The surface this minibinder covers on its target, a DUF4402 domain-containing protein from Deinococcus, is a largely hydrophobic face of β-strands, bordered by loops and a helical stretch. Nothing here has been made or tested: structures and binding outcomes alike are computed.

Target: MSLFSTGRRLLVSFAVLGALALPAQAAQVSLGLQANATLSSVGFGAHTTVETPLNAAGTLRLRGSVEGNLNLGGVPDILLDVSLIQRYDAFYVGLGAGSGVAFDFVDHGSSFPGIVLSPIFLANVHGILGTTLSGGTTVEGVLRVGAVPRLEARVSFPLR

Starting binder: DNEELEKLIPELLDKFFEYLENLDSDKAKKLKEEIKKLAKKIVKLIKKDHPIFAPFFEAFELLGKEFGIDDPGGFILDSVNPKSWPKQRKFLQN

In silico complex, binder last:
Amino acid sequence: MSLFSTGRRLLVSFAVLGALALPAQAAQVSLGLQANATLSSVGFGAHTTVETPLNAAGTLRLRGSVEGNLNLGGVPDILLDVSLIQRYDAFYVGLGAGSGVAFDFVDHGSSFPGIVLSPIFLANVHGILGTTLSGGTTVEGVLRVGAVPRLEARVSFPLR
Amino acid sequence: DNEELEKLIPELLDKFFEYLENLDSDKAKKLKEEIKKLAKKIVKLIKKDHPIFAPFFEAFELLGKEFGIDDPGGFILDSVNPKSWPKQRKFLQN
């Protein structure tokens, strides 16, 4: 597998998901910001979400999310999530799975070029606890369980 | 419209929580396979009834293939057990 072919496929996949995450017919699209922490890094970034009700009451919801992070003490990454959300009167909870790519720059010593991009696959199962403020803004915590455990705080703003 | 999804999703969640309770037992392998089968059925329904989500599942599969992961769903299910983390970290570094 060449780096050229892998890079092209990742770019195409990101572009497709980005286009679908922006206002493209999804009824409940949101844009937001997050901060994250791992055992060795802290970071921040932005995300888009799309959400649709799965039941008539609108309390069970399907969510897709794409987020990008810049990490201090770590490498930048892009995460792709699918989650189930259960809403209650005062709060909501969620459970989901995610994947993504971390963009590690690896020093290969004396070879030219000395530093190359080495993408790393990420995987997690995650839990969500959040609340909806007046006006539709959400604030939520996310715990990602996997080989790189991660705690996030996310704020999201509905786009209509 | 979403009647079958509303029925199947609680079943998936029940299986997943049973899996979490049995990570270190002989049951874990069987529960993992049952979760994968049920998830495949749910994904097919989501793609049919909610096609805006199809790219999320397709991108997940594509990323798995690009990184040589034969079974991305199983890889994710393994990742909830901390015992898998050293092996997965070695895989992720290569």
């Amino acid at each position: 597998m060449s780096l050229f072919s892998t890079g092209r496929r990742l770019l195409v996949s990101f572009a497709v998901l980005g286009a679908l995450a922006l206002p493209a017919q999804a009824a409940q699209v949101s844009l937001g910001l997050q901060a994250n922490a791992t055992l060795s890094s802290v970071g921040f970034g932005a995300h888009t979400t799309v959400e649709t009700p799965l039941n008539a009451a609108g309390t069970l919801r399907l969510r897709g999310s794409v987020e990008g992070n810049l990490n201090l003490g770590g490498v930048p990454d892009i995460l792709l999530d699918v989650s189930l959300i259960q809403r209650y009167d005062a709060f909501y909870v969620g459970l989901g799975a995610g994947s993504g790519v971390a963009f590690d720059f690896v020093d290969h010593g004396s070879s030219f070029p000395g530093i190359v991009l080495s993408p790393i696959f990420l995987a997690n199962v995650h839990g969500i606890l959040g609340t909806t403020l007046s006006g539709g803004t959400t604030v939520e915590g996310v715990l990602r369980v996997g080989a790189v455990p991660r705690l996030e705080a996310r704020v999201s703003f509905p786009l209509r | 419209d979403n009647e079958e999804l509303e029925k199947l999703i609680p079943e998936l969640l029940d299986k997943f929580f049973e899996y979490l309770e049995n990570l270190d037992s002989d049951k874990a392998k069987k529960l993992k396979e049952e979760i994968k089968k049920l998830a495949k059925k749910i994904v097919k329904l989501i793609k049919k009834d909610h096609p805006i989500f199809a790219p999320f599942f397709e991108a997940f599969e594509l990323l798995g293939k690009e990184f040589g992961i034969d079974d991305p769903g199983g890889f994710i299910l393994d990742s909830v057990n901390p015992k898998s983390w050293p092996k997965q970290r070695k895989f992720l570094q290569n």

Each mutant is built on and compared with the reference, the best design so far.

Here's my read on F60Q, in binder helix 3: probably a gain in predicted affinity. Phenylalanine rests against target S99, whereas glutamine contacts target L80 and hydrogen-bonds to its backbone. A polar amide can satisfy a backbone group that a phenyl ring cannot, which may explain the gain. This mutant becomes the reference.

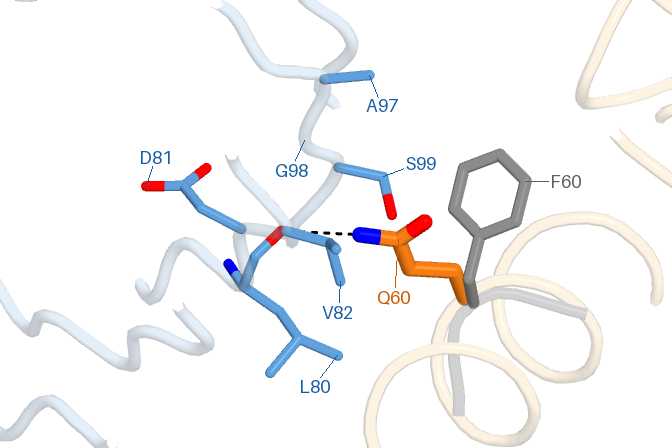
F60Q near target L80 and S99, with the old side chain gray, the new one orange and target residues blue. The close-ups each come from a single predicted structure, whose polar contacts are dashed; the description keeps to bonds found in a majority of the models.

Adding F16Y in helix 1 and F75L in helix 4 is expected to make binding much weaker. Position 16 keeps target L95 but loses V125, while position 75 keeps target F121 but loses A123. A hydroxyl among nonpolar neighbors could be costly, as could a smaller side chain, but the pair doesn't separate these effects.

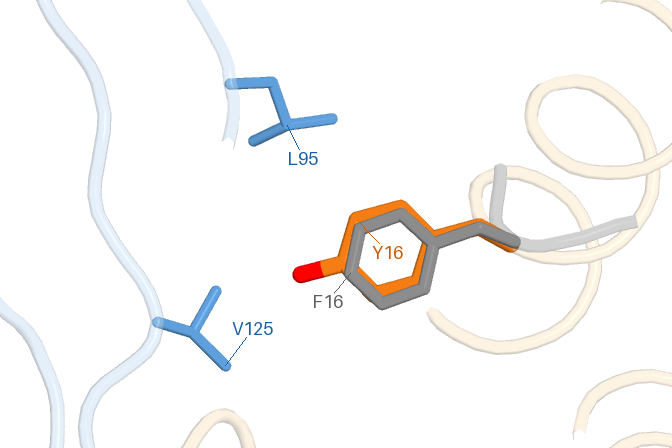
F16Y beside target L95 and V125.

What W85P, in helix 5, does to modelled binding is weaken it. Tryptophan lies across target G146, A147 and P149 and hydrogen-bonds to the G146 backbone. Proline has no lasting contact, and binder R89 and L92 also lose interactions. New contacts elsewhere apparently cannot make up for releasing this target loop.

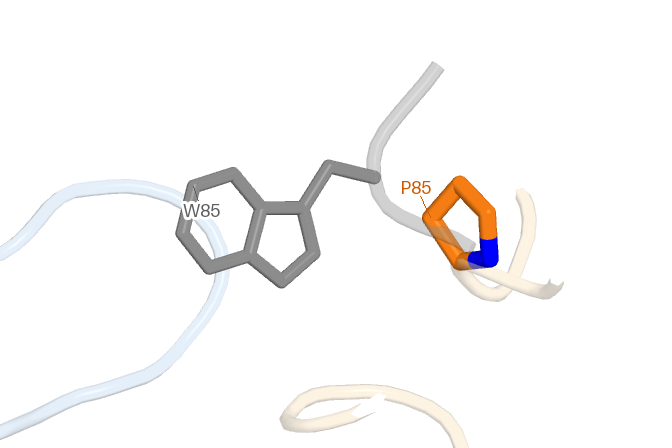
W85P, with the old binder overlaid on the new pose and no target residue near enough to draw.

Consider W85Y. Relative to the reference, predicted affinity is neither raised nor lowered. Tyrosine still covers target G146 and A147, though the hydrogen bond and P149 contact disappear. An aromatic ring against the loop may be enough. The reference keeps W85.

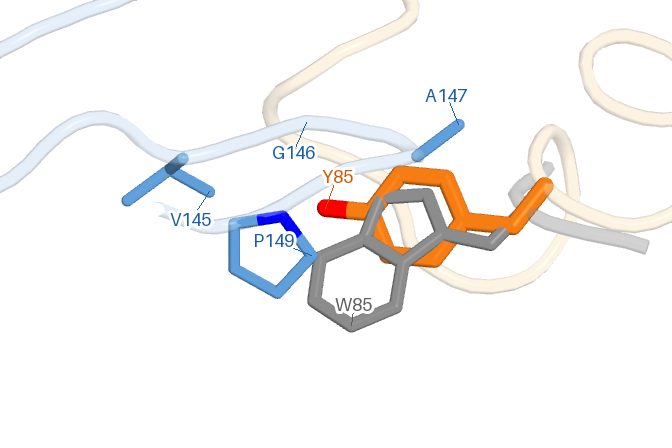
W85Y beside target V145, G146, A147 and P149.

My read on F67M, in helix 3, together with W85Q is a large predicted loss in affinity. Methionine retains target P119, I120 and F121 but loses V101. Glutamine preserves the hydrogen bond to target G146 without the ring's packing. Thinner packing at either site could be responsible.

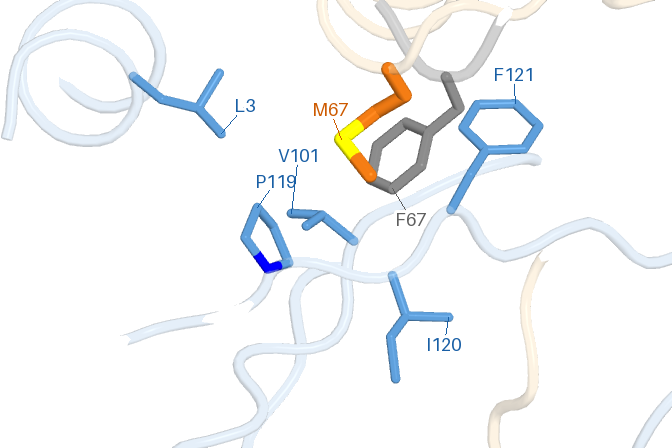
F67M among target V101, P119, I120 and F121.

Adding F67L to the binder should make computed binding no different. Leucine gives up target I120 but still reaches V101, P119 and F121, suggesting that this hydrophobic patch doesn't require an aromatic partner. The edit is not carried forward.

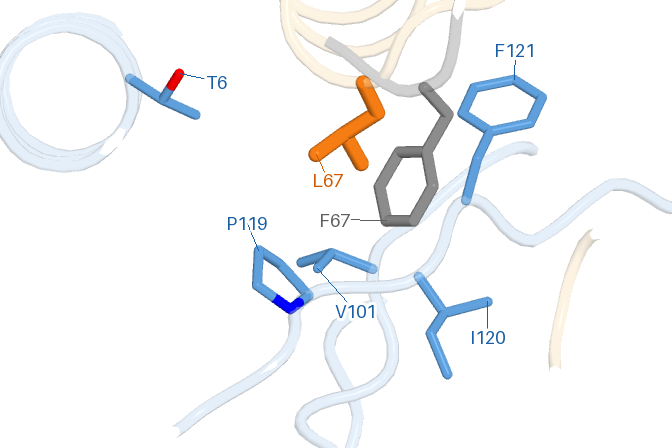
F67L among target V101, P119, I120 and F121.

What D49Y, in helix 2, does to predicted binding is leave it much as is. Neither aspartate nor tyrosine steadily touches the target, which is probably why so different a side chain matters so little. D49 stays.

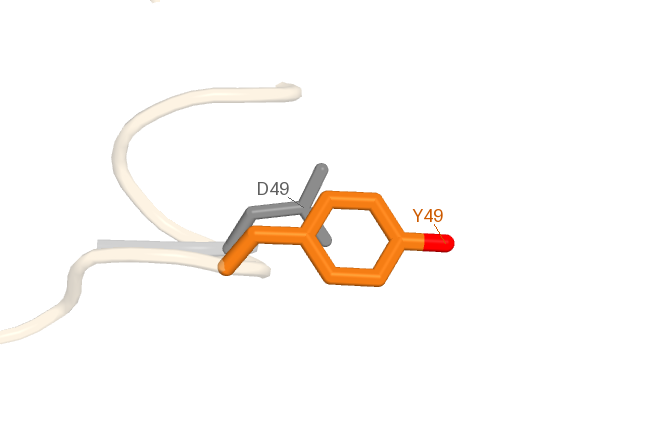
D49Y, with no target residue close enough to show.

Consider I9R, in helix 1. Modelled affinity falls far below that of the reference. Isoleucine sits against target L84, and arginine keeps that contact while adding target L60. The contacts alone don't explain the drop, but placing a charge among leucines plausibly carries a steep cost in shedding water.

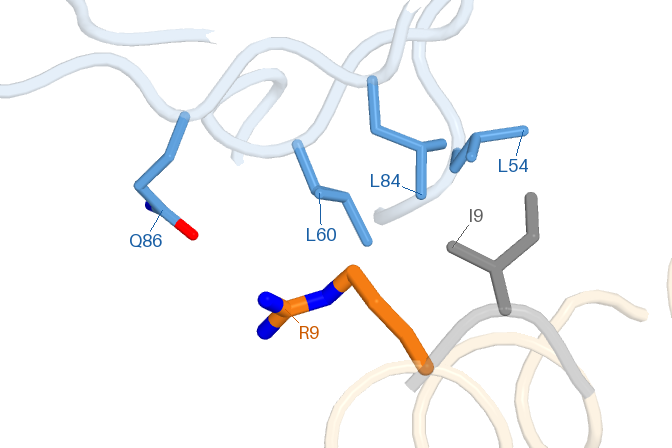
I9R near target L54, L60, L84 and Q86.

Here's my read on I9Y with L13Y, both in helix 1: probably a large loss in computed affinity. Binder Y9 adds target L54 to its L84 contact, and Y13 presses on target L84 and L95, which the leucine only grazes. Extra contact is thus a poor guide here. The rings may crowd the interface or bury unpaired hydroxyls.

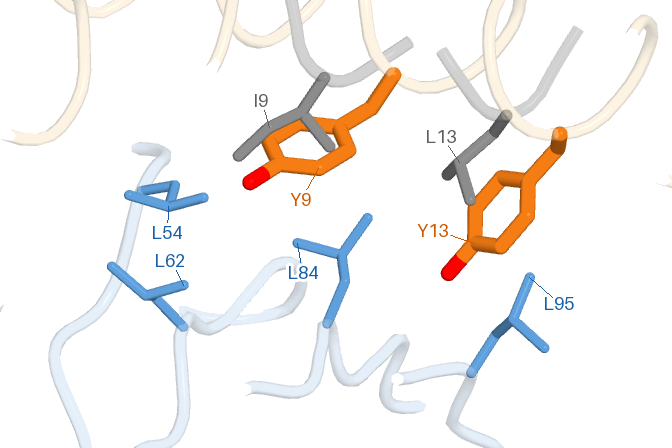
I9Y and L13Y near target L54, L62, L84 and L95.

Adding L13V and Q60F is predicted to make binding weaker. Valine loses the faint contact with target L84 and L95, while phenylalanine returns to target S99 and gives up the L80 hydrogen bond. Given the earlier F60Q result, the reversion likely contributes, though valine's share is unknown.

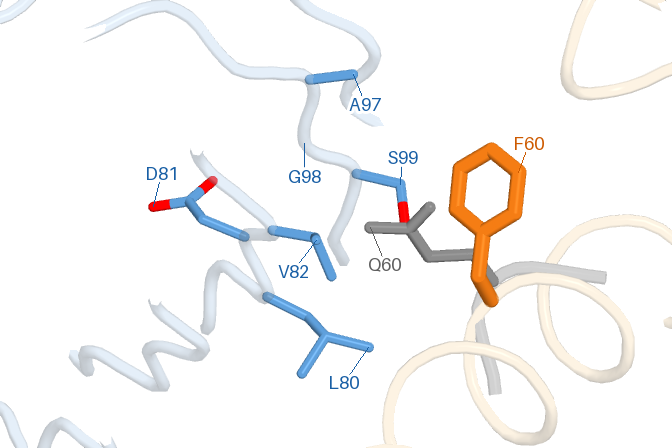
Q60F near target L80, V82 and S99.

What R89L and L92S, both in helix 5, do to predicted binding is strengthen it. Binder L89 stays against target A147 without arginine's hydrogen bond. Binder S92 still touches target I120 and trades packing against F121 for a hydrogen bond to its backbone. Farther off, binder F17 and I52 gain hydrophobic contacts. Neither edit can be credited alone, and both enter the new reference alongside F60Q.

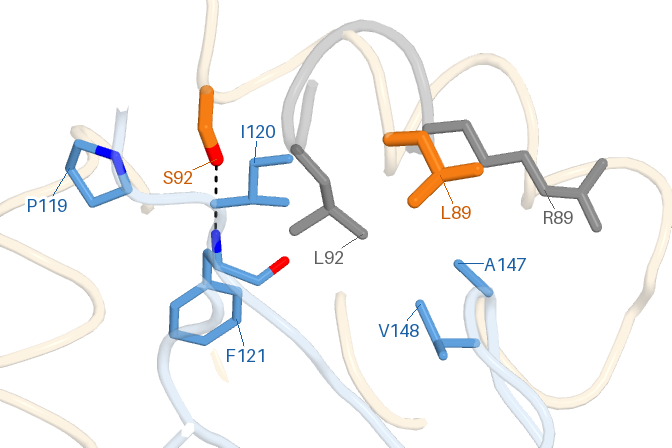
R89L and L92S near target I120, F121 and A147, with the old binder overlaid on the new pose.

Consider Q60L with S84A. Relative to the new reference, expected affinity is lowered. Leucine touches target L80, G98 and S99, but its side chain cannot hydrogen-bond. Position 84, in helix 5, has no persistent contact either way. The lost bond to target L80 is the likelier cause, consistent with phenylalanine at 60, although S84A isn't ruled out.

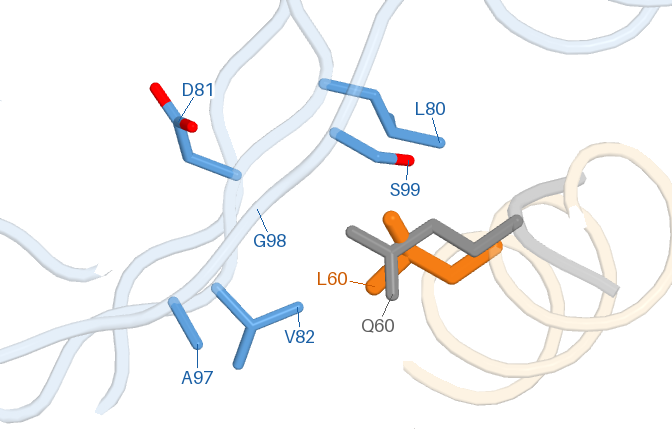
Q60L near target L80, G98 and S99.

My read on H50F, in the loop between helices 2 and 3, is no real difference in predicted affinity. Both rings lie against target T52 and L54, so shape may matter more here than histidine's polarity. Binder N2 loses its hydrogen bond to target L54, while binder L13 settles against target L84. H50 stays.

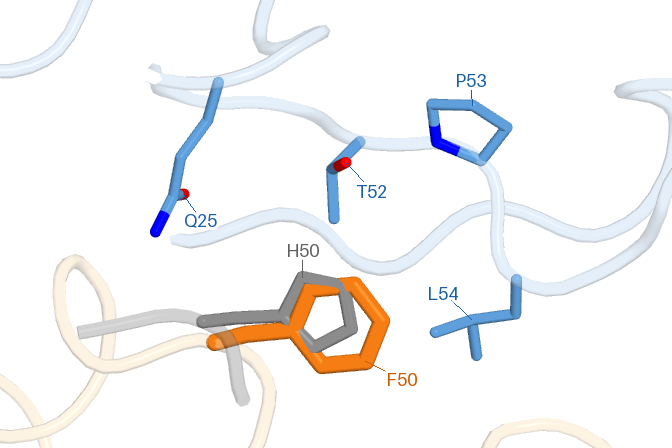
H50F beside target T52, P53 and L54.

Adding S92G should leave modelled binding about the same. Glycine merely brushes target P119, giving up the I120 contact and the hydrogen bond to F121. Serine's interactions therefore seem dispensable, which cautions against crediting them with the earlier gain. The reference retains S92.

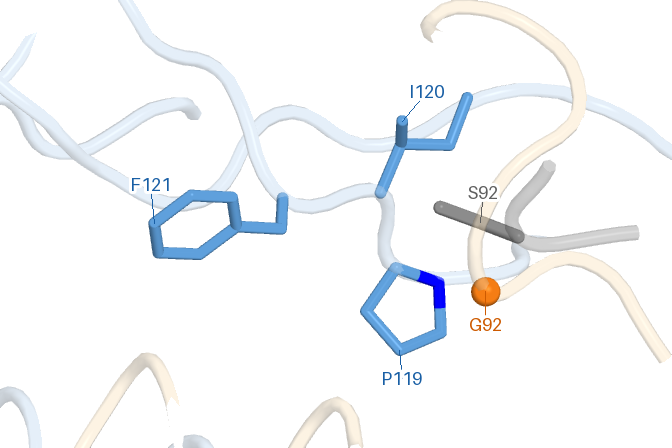
S92G beside target P119, I120 and F121.

What E6H in helix 1 and E66D in helix 3 do to computed binding is leave it essentially as is. Histidine keeps target N55 and adds packing and a backbone hydrogen bond at L54. Binder E66 hydrogen-bonds to target S2, L3 and T6, whereas the shorter aspartate forms a salt bridge with target R9. These exchanges may be individually minor or may cancel. Neither edit is kept.

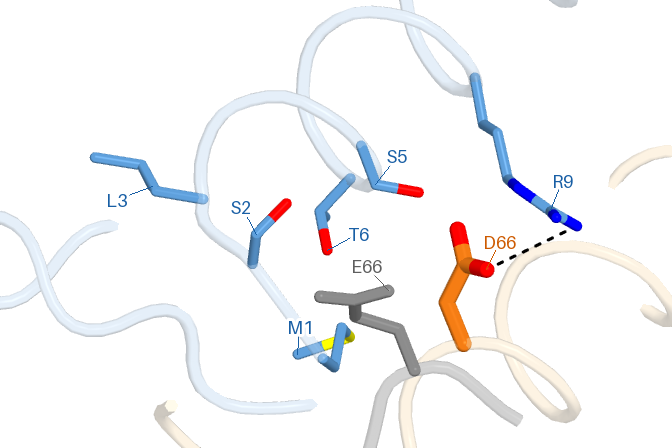
E66D near target S2, L3, T6 and R9.

Consider F67K with W85K. Predicted affinity is sharply lowered from the reference. The original rings cover the target's patch around V101 and F121 and its loop around G146. The mutant cannot be placed reliably on the target, so there are no new contacts to interpret. Charged side chains presumably suit one or both sites poorly.

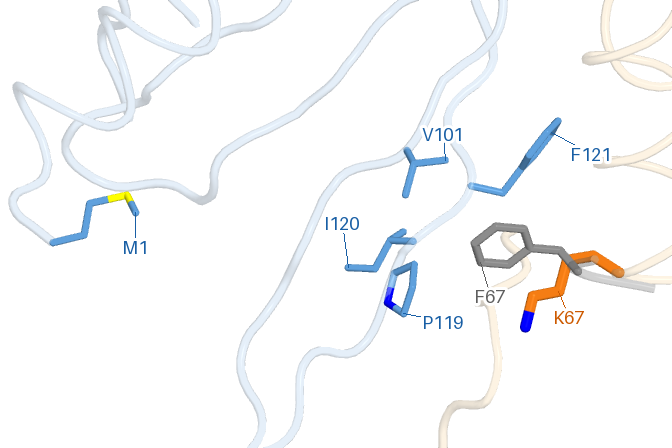
F67K with target V101, P119, I120 and F121.

The best design overall carries F60Q, R89L and L92S. It is predicted to bind far better than the starting binder, and its interface is modelled with confidence.

Final binder: DNEELEKLIPELLDKFFEYLENLDSDKAKKLKEEIKKLAKKIVKLIKKDHPIFAPFFEAQELLGKEFGIDDPGGFILDSVNPKSWPKQLKFSQN

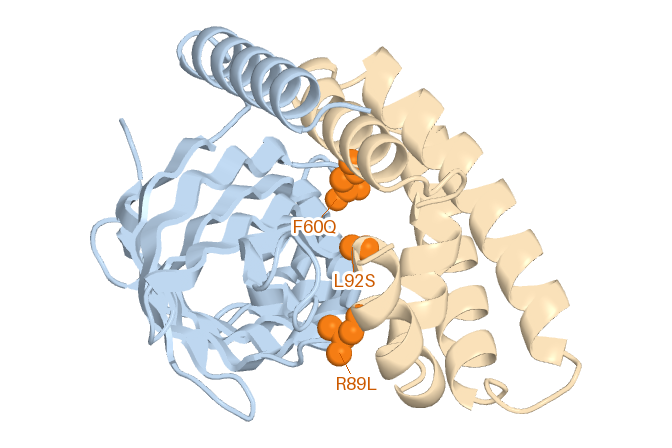
The whole final complex, with the target pale blue, the binder pale orange and the side chains from F60Q, R89L and L92S as orange spheres.

Against this target, the predictions favor broad hydrophobic coverage with a well-placed polar contact: glutamine at binder position 60, reaching the backbone of target L80, in preference to phenylalanine or leucine. They favor an aromatic ring at 85 against the target's G146 loop, phenylalanine or leucine at 67, and leucine at 89 paired with a small residue at 92. Binder I9, L13, F16 and F75 are best left alone, although the evidence for all but I9 comes from paired edits. Binder F53, F56 and F57 also cover the strands but are never varied, while positions 49 and 50 tolerate the aromatic replacements tried. The changes to avoid are a charge at 9, proline at 85, lysines together at 67 and 85, and probably tyrosines along the nonpolar face of helix 1, even where they add contacts.